# Minibinder design against a Thiomicrospira rhodanese-like protein

The target was a rhodanese-like protein from Thiomicrospira.

Target sequence: MKAIIKPLLAASVMSLALTQPVKAVDHDDLIAVLQDYMEMAAFGDGVITADQLKAMMNEQEIFIIDARQEQDFNQSHIPGAVNIDWRYVLSDLDQIPDDKMIVLYCDTGILSSKAHMALRLVGYDQARVLFNGYSAWSE

Starting binder sequence: SMSLLERIRQAENEAVDVLQEPEPPSLEKAQAISSAHARGIELAEAEGVSEKTLNHARAFQEFLDEAVDYQEEREAQ

Predicted starting complex, target first:
Amino acid sequence: MKAIIKPLLAASVMSLALTQPVKAVDHDDLIAVLQDYMEMAAFGDGVITADQLKAMMNEQEIFIIDARQEQDFNQSHIPGAVNIDWRYVLSDLDQIPDDKMIVLYCDTGILSSKAHMALRLVGYDQARVLFNGYSAWSE
Amino acid sequence: SMSLLERIRQAENEAVDVLQEPEPPSLEKAQAISSAHARGIELAEAEGVSEKTLNHARAFQEFLDEAVDYQEEREAQ
């Protein structure tokens, strides 16, 4: 016999979720958090080269995030990469380990840099971003 | 003894390492890395290295030029 998960009071929960306001983040608090990160960031904050990524892959287990769309990932990607579109990295935090080096890439580094900053701000200090992205990997 | 591409990659690796340190590199250090990388590109162009490889290195040179400008502004203040 398998345990049966009790049904949620979905109607009651849905009604409460729909009618309750989302707690607004204090604008000044948000600015302060962003300023603390951005003003203390090194010029090359989190940037790595393809050569360094290859070296790190030989030394330790790396969680590699392909931040492109699924179509691009399916055509080709860095071996072992997991596809998480840059717009959804914060929605998919349960897929992202907190005990491994994390490297993000897209085609050129532009989109993955946005995801990289978001991860650093929520506590993934070990997150890195590949300079020139997937374009640099093939060289 | 070292290939031109290896010289470019070494300059890029050194740049990334020093630019991630909490203490920024001196202007002299940043200029030295940028000049070595630029010289590597010039030699690779003369040797006929592919445009794809050169374009990646040229993008890195733009990043290095920005880092040098940043340090120039800091030390001028």

All structures here were computed, and each gain, loss or tie in binding is a prediction rather than a measurement.

## Round 1: E12D

The starting design served as the first parent, meaning the best design so far. Binder E12, in helix 1, only grazed target T49, and the mutation shortened it to aspartate while keeping its charge.

Computed binding went down, and the parent stayed. The variant could not be placed reliably on the target, so its contacts did not explain the loss. One possibility is that aspartate, a poorer helix former than glutamate, unsettled helix 1.

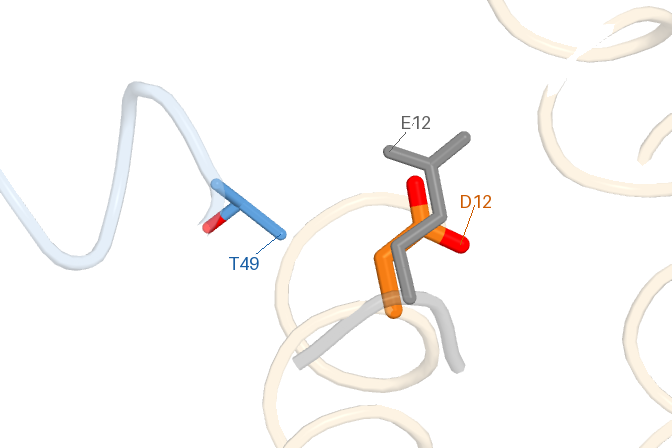
Binder mutation E12D beside target T49, with the old side chain in gray, the new one in orange and target residues in blue. Only one of the repeated predictions is pictured each time, with dashes for its possible hydrogen bonds; the discussion ignores those that don't recur across predictions.

## Round 2: L19F

Binder L19, in helix 1, rested against target F43, and its backbone was hydrogen bonded to the backbone of target G44. It was replaced by a larger, aromatic phenylalanine.

The swap was predicted to be harmless but no improvement, and it was not kept. F19 preserved the backbone bond and lost the contact with F43, while binder F63 picked up a contact with G44. A bond between backbones needs no particular side chain, which may explain the tolerance.

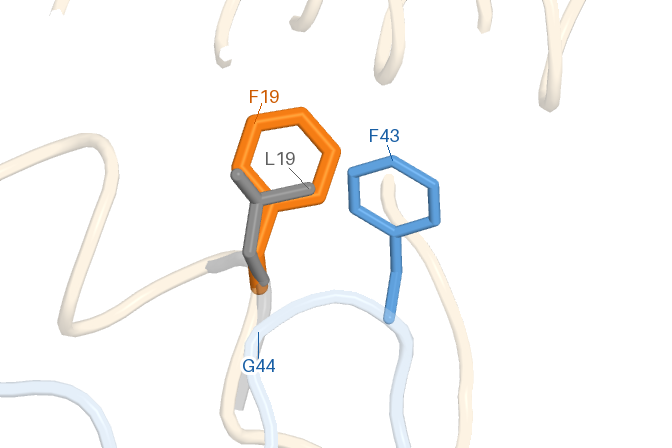
Binder mutation L19F with target F43 and G44.

## Round 3: E66Q

In helix 3, binder E66 made only marginal contact with target F43. Glutamine removed its charge with little change in size.

The modelled interaction was about as strong as before, so E66 remained. Q66 lay more fully against F43. A neutral amide should sit beside an aromatic ring more comfortably than a carboxylate does, but this peripheral contact apparently added little.

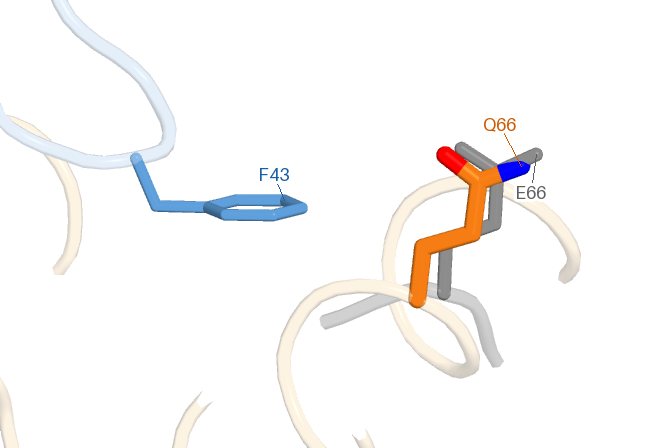
Binder mutation E66Q next to target F43.

## Round 4: K52A

Binder K52, in helix 3, lay against target E139. Alanine took away both its reach and its positive charge.

Computed binding held steady, and the parent was retained. A52 hardly reached E139, which suggested that the lysine contributed little in this design. Opposite charges at an exposed edge often gain little from meeting, because water already solvates both well.

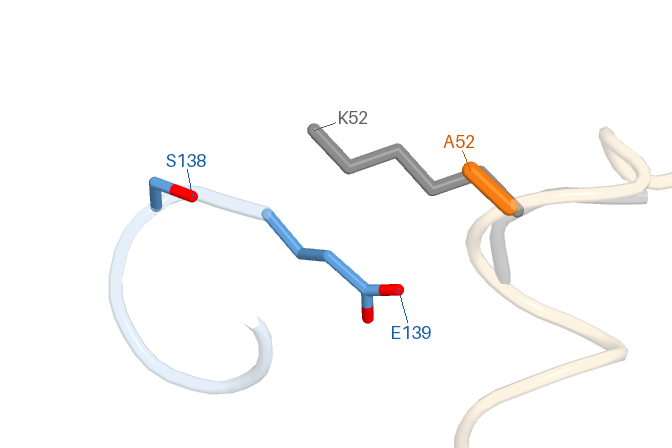
Binder mutation K52A with target S138 and E139.

## Round 5: N13K

Binder N13, in helix 1, formed hydrogen bonds with target T49 and D51. It also leaned on target Q52 and made a hydrogen bond to it that involved the backbone. The mutation put a long, positively charged lysine here.

The variant was a poorer predicted binder and was dropped. No dependable bound arrangement emerged for it. Although lysine might seem a natural partner for D51, it probably could not reproduce the close geometry of a short amide that both donates and accepts hydrogen bonds.

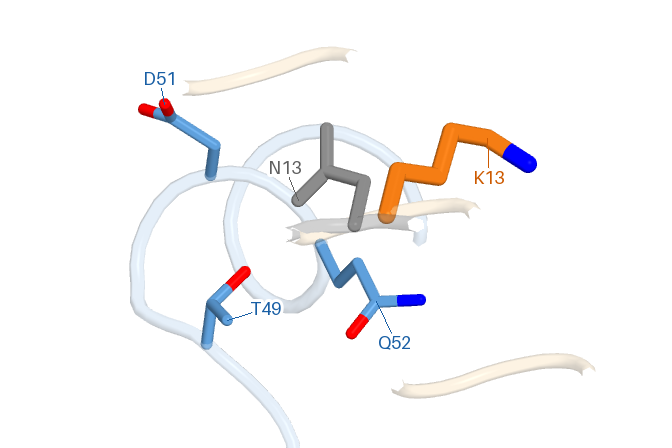
Binder mutation N13K among target T49, D51 and Q52.

## Round 6: A59N

Binder A59, in helix 3, just brushed target F131 and N132. Asparagine added length and a polar amide.

Computed binding went up sharply, and A59N became the parent. N59 settled against F131 and formed a hydrogen bond with N132. One helical turn away, binder H56 gained contacts with target N132 and A136 and a hydrogen bond to S135. The asparagine likely filled space that alanine had left open and supplied a partner for the target's amide, helping this stretch of helix 3 to seat more closely.

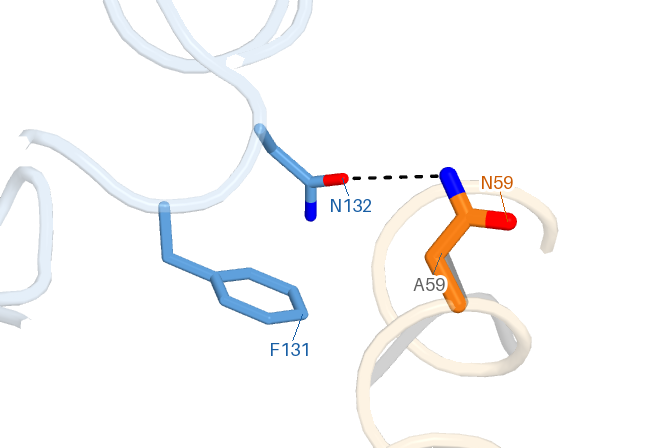
Binder mutation A59N facing target F131 and N132.

## Round 7: D17P

Binder D17, in helix 1, was hydrogen bonded to target Q52. It was changed to proline in the A59N parent.

The mutation was predicted to be very harmful and was discarded. The modelling found no convincing position for this variant on the target. Proline has no polar side chain to offer Q52 and lacks the backbone NH that a helix needs. It may therefore have both removed the bond and distorted the segment carrying binder N13, V16, L19 and Q20.

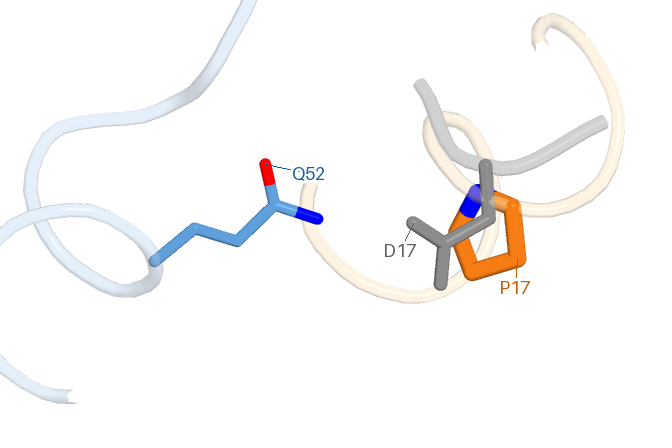
Binder mutation D17P overlaid on the parent's pose, with target Q52.

## Round 8: H56N

In the parent, binder H56 of helix 3 touched target N132, S135 and A136. It had a hydrogen bond to S135 and another, involving the backbone, to N132. Asparagine replaced its ring with a smaller amide.

The modelled interaction got much stronger, and the design carrying both A59N and H56N took over as parent. N56 gave up A136 but kept the other contacts, adding hydrogen bonds to the backbone of S135 and to target E139. Binder K52 also came to lie against S135 and bonded to target S138. The compact amide probably matched this closely spaced set of polar groups better than the bulkier histidine ring.

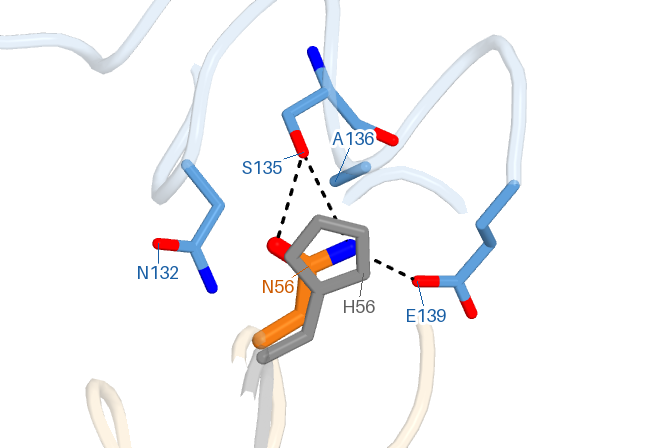
Binder mutation H56N with target N132, S135, A136 and E139.

## Round 9: F63D

Binder F63, in helix 3, nestled against target F43, G44 and F131. The mutation exchanged its ring for a short, negatively charged aspartate.

Computed binding fell steeply, and the parent stood. The placement of the variant was too uncertain for contacts to be assigned. The target's phenylalanines present a nonpolar surface, so aspartate would be expected to leave it poorly covered while shedding water without a compensating partner.

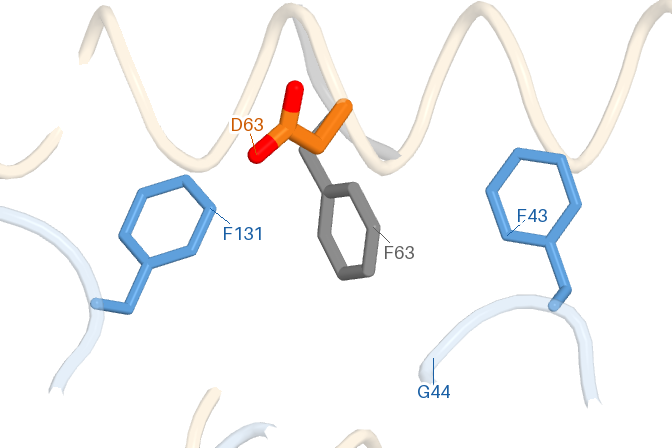
Binder mutation F63D superimposed on the parent's pose, with target F43, G44 and F131.

## Round 10: K52R

Binder K52 now touched target S135 and E139 and was hydrogen bonded to S138. Arginine kept the positive charge and offered a broader hydrogen-bonding group.

This made no real difference to predicted binding, and lysine stayed. R52 bonded to both the side chain and the backbone of S138 and still touched E139, but no longer S135. Together with the alanine result in the earlier parent, this suggested a permissive edge position, where an extra hydrogen bond need not bring a gain.

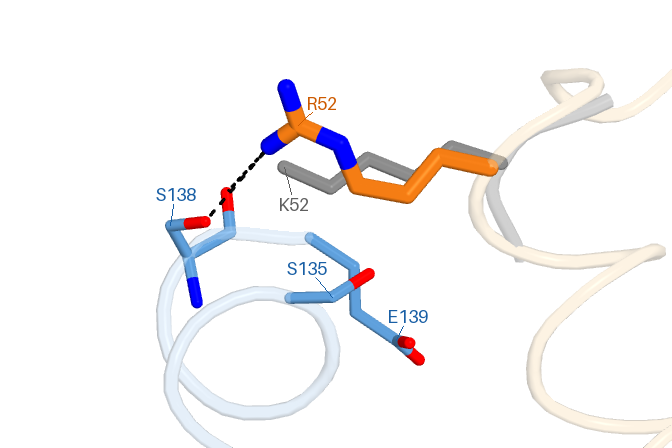
Binder mutation K52R near target S135, S138 and E139.

## Round 11: F63M

Binder F63, with its ring against target F43, G44 and F131, was changed to methionine, which is also hydrophobic but slimmer and more flexible.

The modelled interaction got weaker, so the mutation was not adopted. M63 kept F131 but lost F43 and G44, and binder N13 no longer leaned on target Q52. The loss was smaller than with aspartate. Nonpolar character thus seemed to meet part of the need, while the breadth of the phenyl ring was probably required to span the patch.

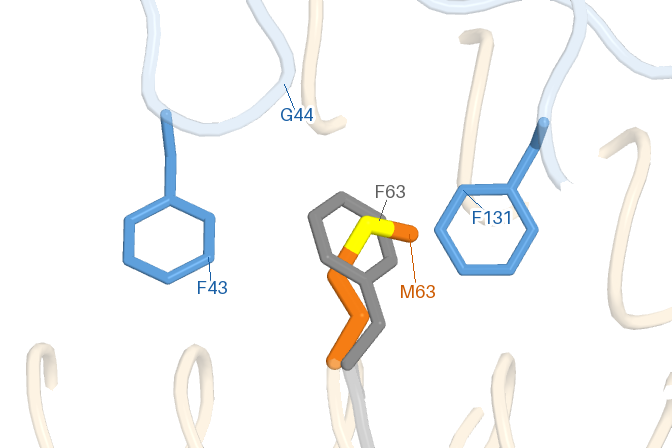
Binder mutation F63M with target F43, G44 and F131.

## Round 12: D17N

Binder D17, the hydrogen-bond partner of target Q52, was replaced by asparagine, its uncharged counterpart.

Computed binding was essentially unchanged, and the parent carried on. N17 still bonded to Q52, so the negative charge appeared dispensable. Set beside the proline result, this suggested that the position was adequately served by a polar side chain on an undisturbed helix, although the two variants did not separate those requirements.

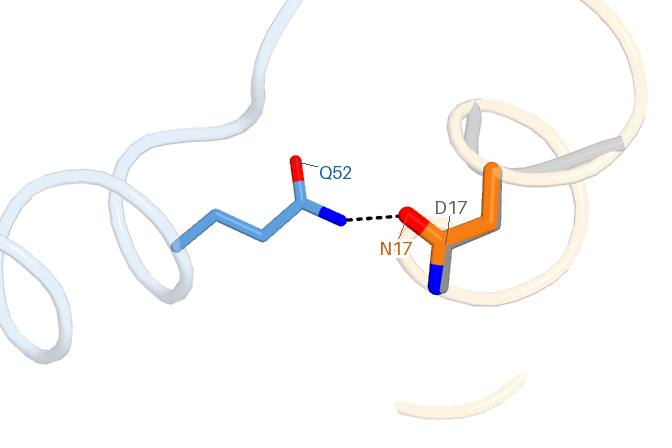
Binder mutation D17N beside target Q52.

## Round 13: A67Y

Binder A67, in helix 3, sat against target F43. Tyrosine put a large aromatic side chain in place of its methyl group.

The mutation was predicted to be harmful, and alanine was kept. Y67 still touched F43 and gained no other partner. In helix 1, binder Q20 made contact with target G46, while N13 ceased to rest on target Q52. These changes did not clearly explain the loss, though they hinted that the extra bulk had shifted the binder slightly.

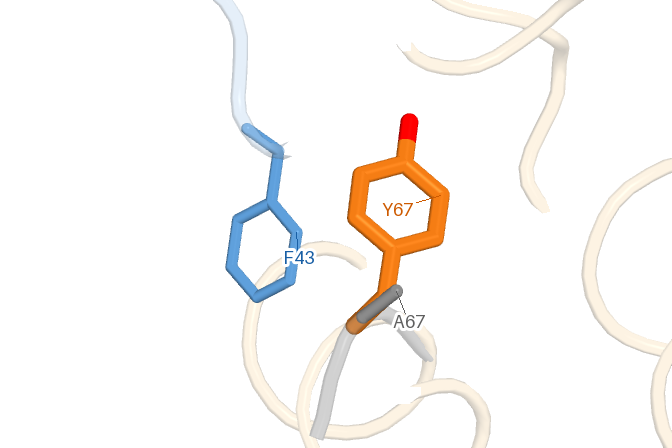
Binder mutation A67Y next to target F43.

## Round 14: F60I

Binder F60, in helix 3, lay against target F131. Isoleucine kept the position hydrophobic but made it shorter and branched near the backbone.

The result was a much poorer predicted binder, which was set aside. I60 still reached F131, yet binder N56 stopped resting on target S135 and lost its hydrogen bond to that residue's backbone. The phenyl ring may have both fitted F131 better and held helix 3 where the neighboring polar contacts could form.

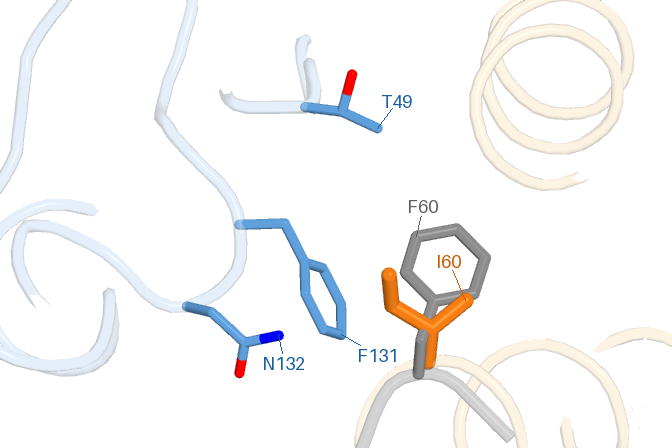
Binder mutation F60I with target T49, F131 and N132.

## Round 15: F60H

Binder F60, the partner of target F131, was changed to histidine, whose flat ring is smaller and more polar.

Computed binding dropped a long way, and the parent was unchanged. The variant had no trustworthy modelled position on the target. Since both isoleucine and histidine fared badly, neither hydrophobicity nor a ring alone seemed sufficient, and the site probably favored the combination found in phenylalanine.

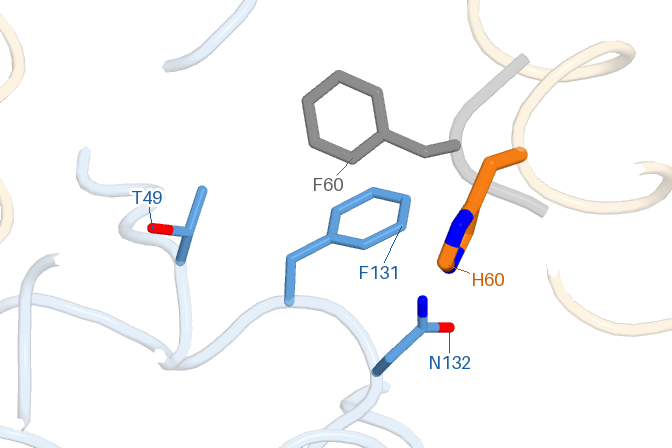
Binder mutation F60H laid over the parent's pose, with target T49, F131 and N132.

## Round 16: F63H

Histidine was also tried in place of binder F63, which contacted target F43, G44 and F131.

The modelled interaction became far weaker, and F63 was retained. H63 touched both F43 and F131 but lost G44. It fared worse than methionine despite reaching both rings, which suggested that polar atoms were costly on this patch. That reading also fitted the large loss with aspartate.

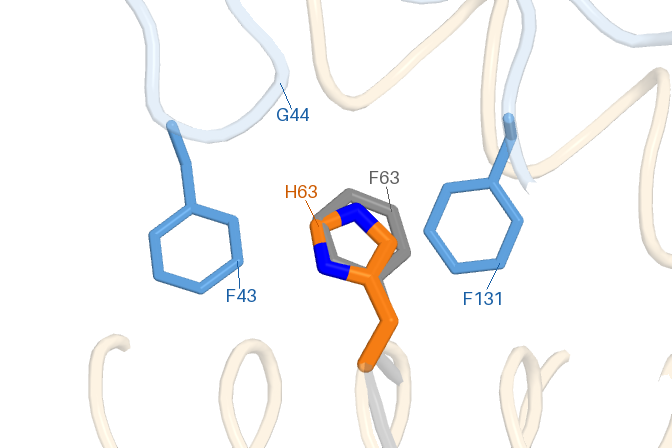
Binder mutation F63H with target F43, G44 and F131.

## The final design and what the target favors

The best design carried A59N and H56N. It was a far better predicted binder than the starting design, and its interface was modelled with confidence.

Final binder sequence: SMSLLERIRQAENEAVDVLQEPEPPSLEKAQAISSAHARGIELAEAEGVSEKTLNNARNFQEFLDEAVDYQEEREAQ

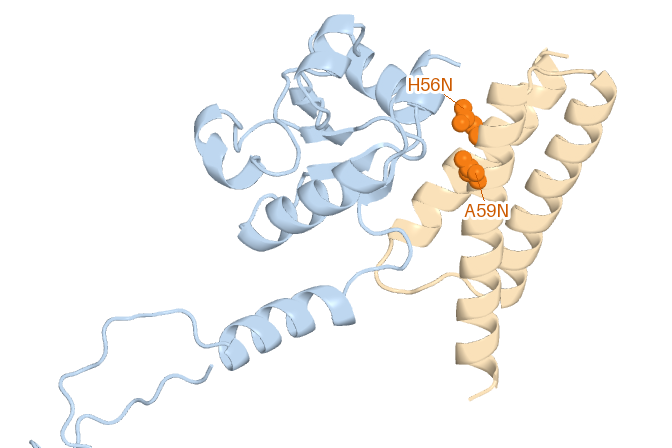
The whole final complex, with the target in pale blue, the binder in pale orange and the side chains that differ from the start as orange spheres.

The predictions favored a nonpolar, aromatic core on helix 3, with binder F60 against target F131 and binder F63 spanning target F43, G44 and F131. Every substitution tried at these positions lowered computed binding. Beside that core, they favored compact amides: binder N59 bonded to target N132, and binder N56 bonded to target N132, S135 and E139. Binder A67 and Y70 also covered target F43, and position 67 did better small than bulky.

On helix 1, the predictions favored asparagine over lysine at binder position 13, facing target T49, D51 and Q52, and accepted either aspartate or asparagine at 17 as a partner for Q52. Binder V16 lay against target V47, T49 and Q52, and binder Q20 bonded to the backbone of V47, but neither was varied. Binder positions 19, 52 and 66 tolerated the changes tried without benefiting from them.

The predictions argued against polar, charged or slimmer replacements for the binder's F60 and F63, proline within helix 1, a large ring at 67, lysine at 13 and shortening E12 to aspartate.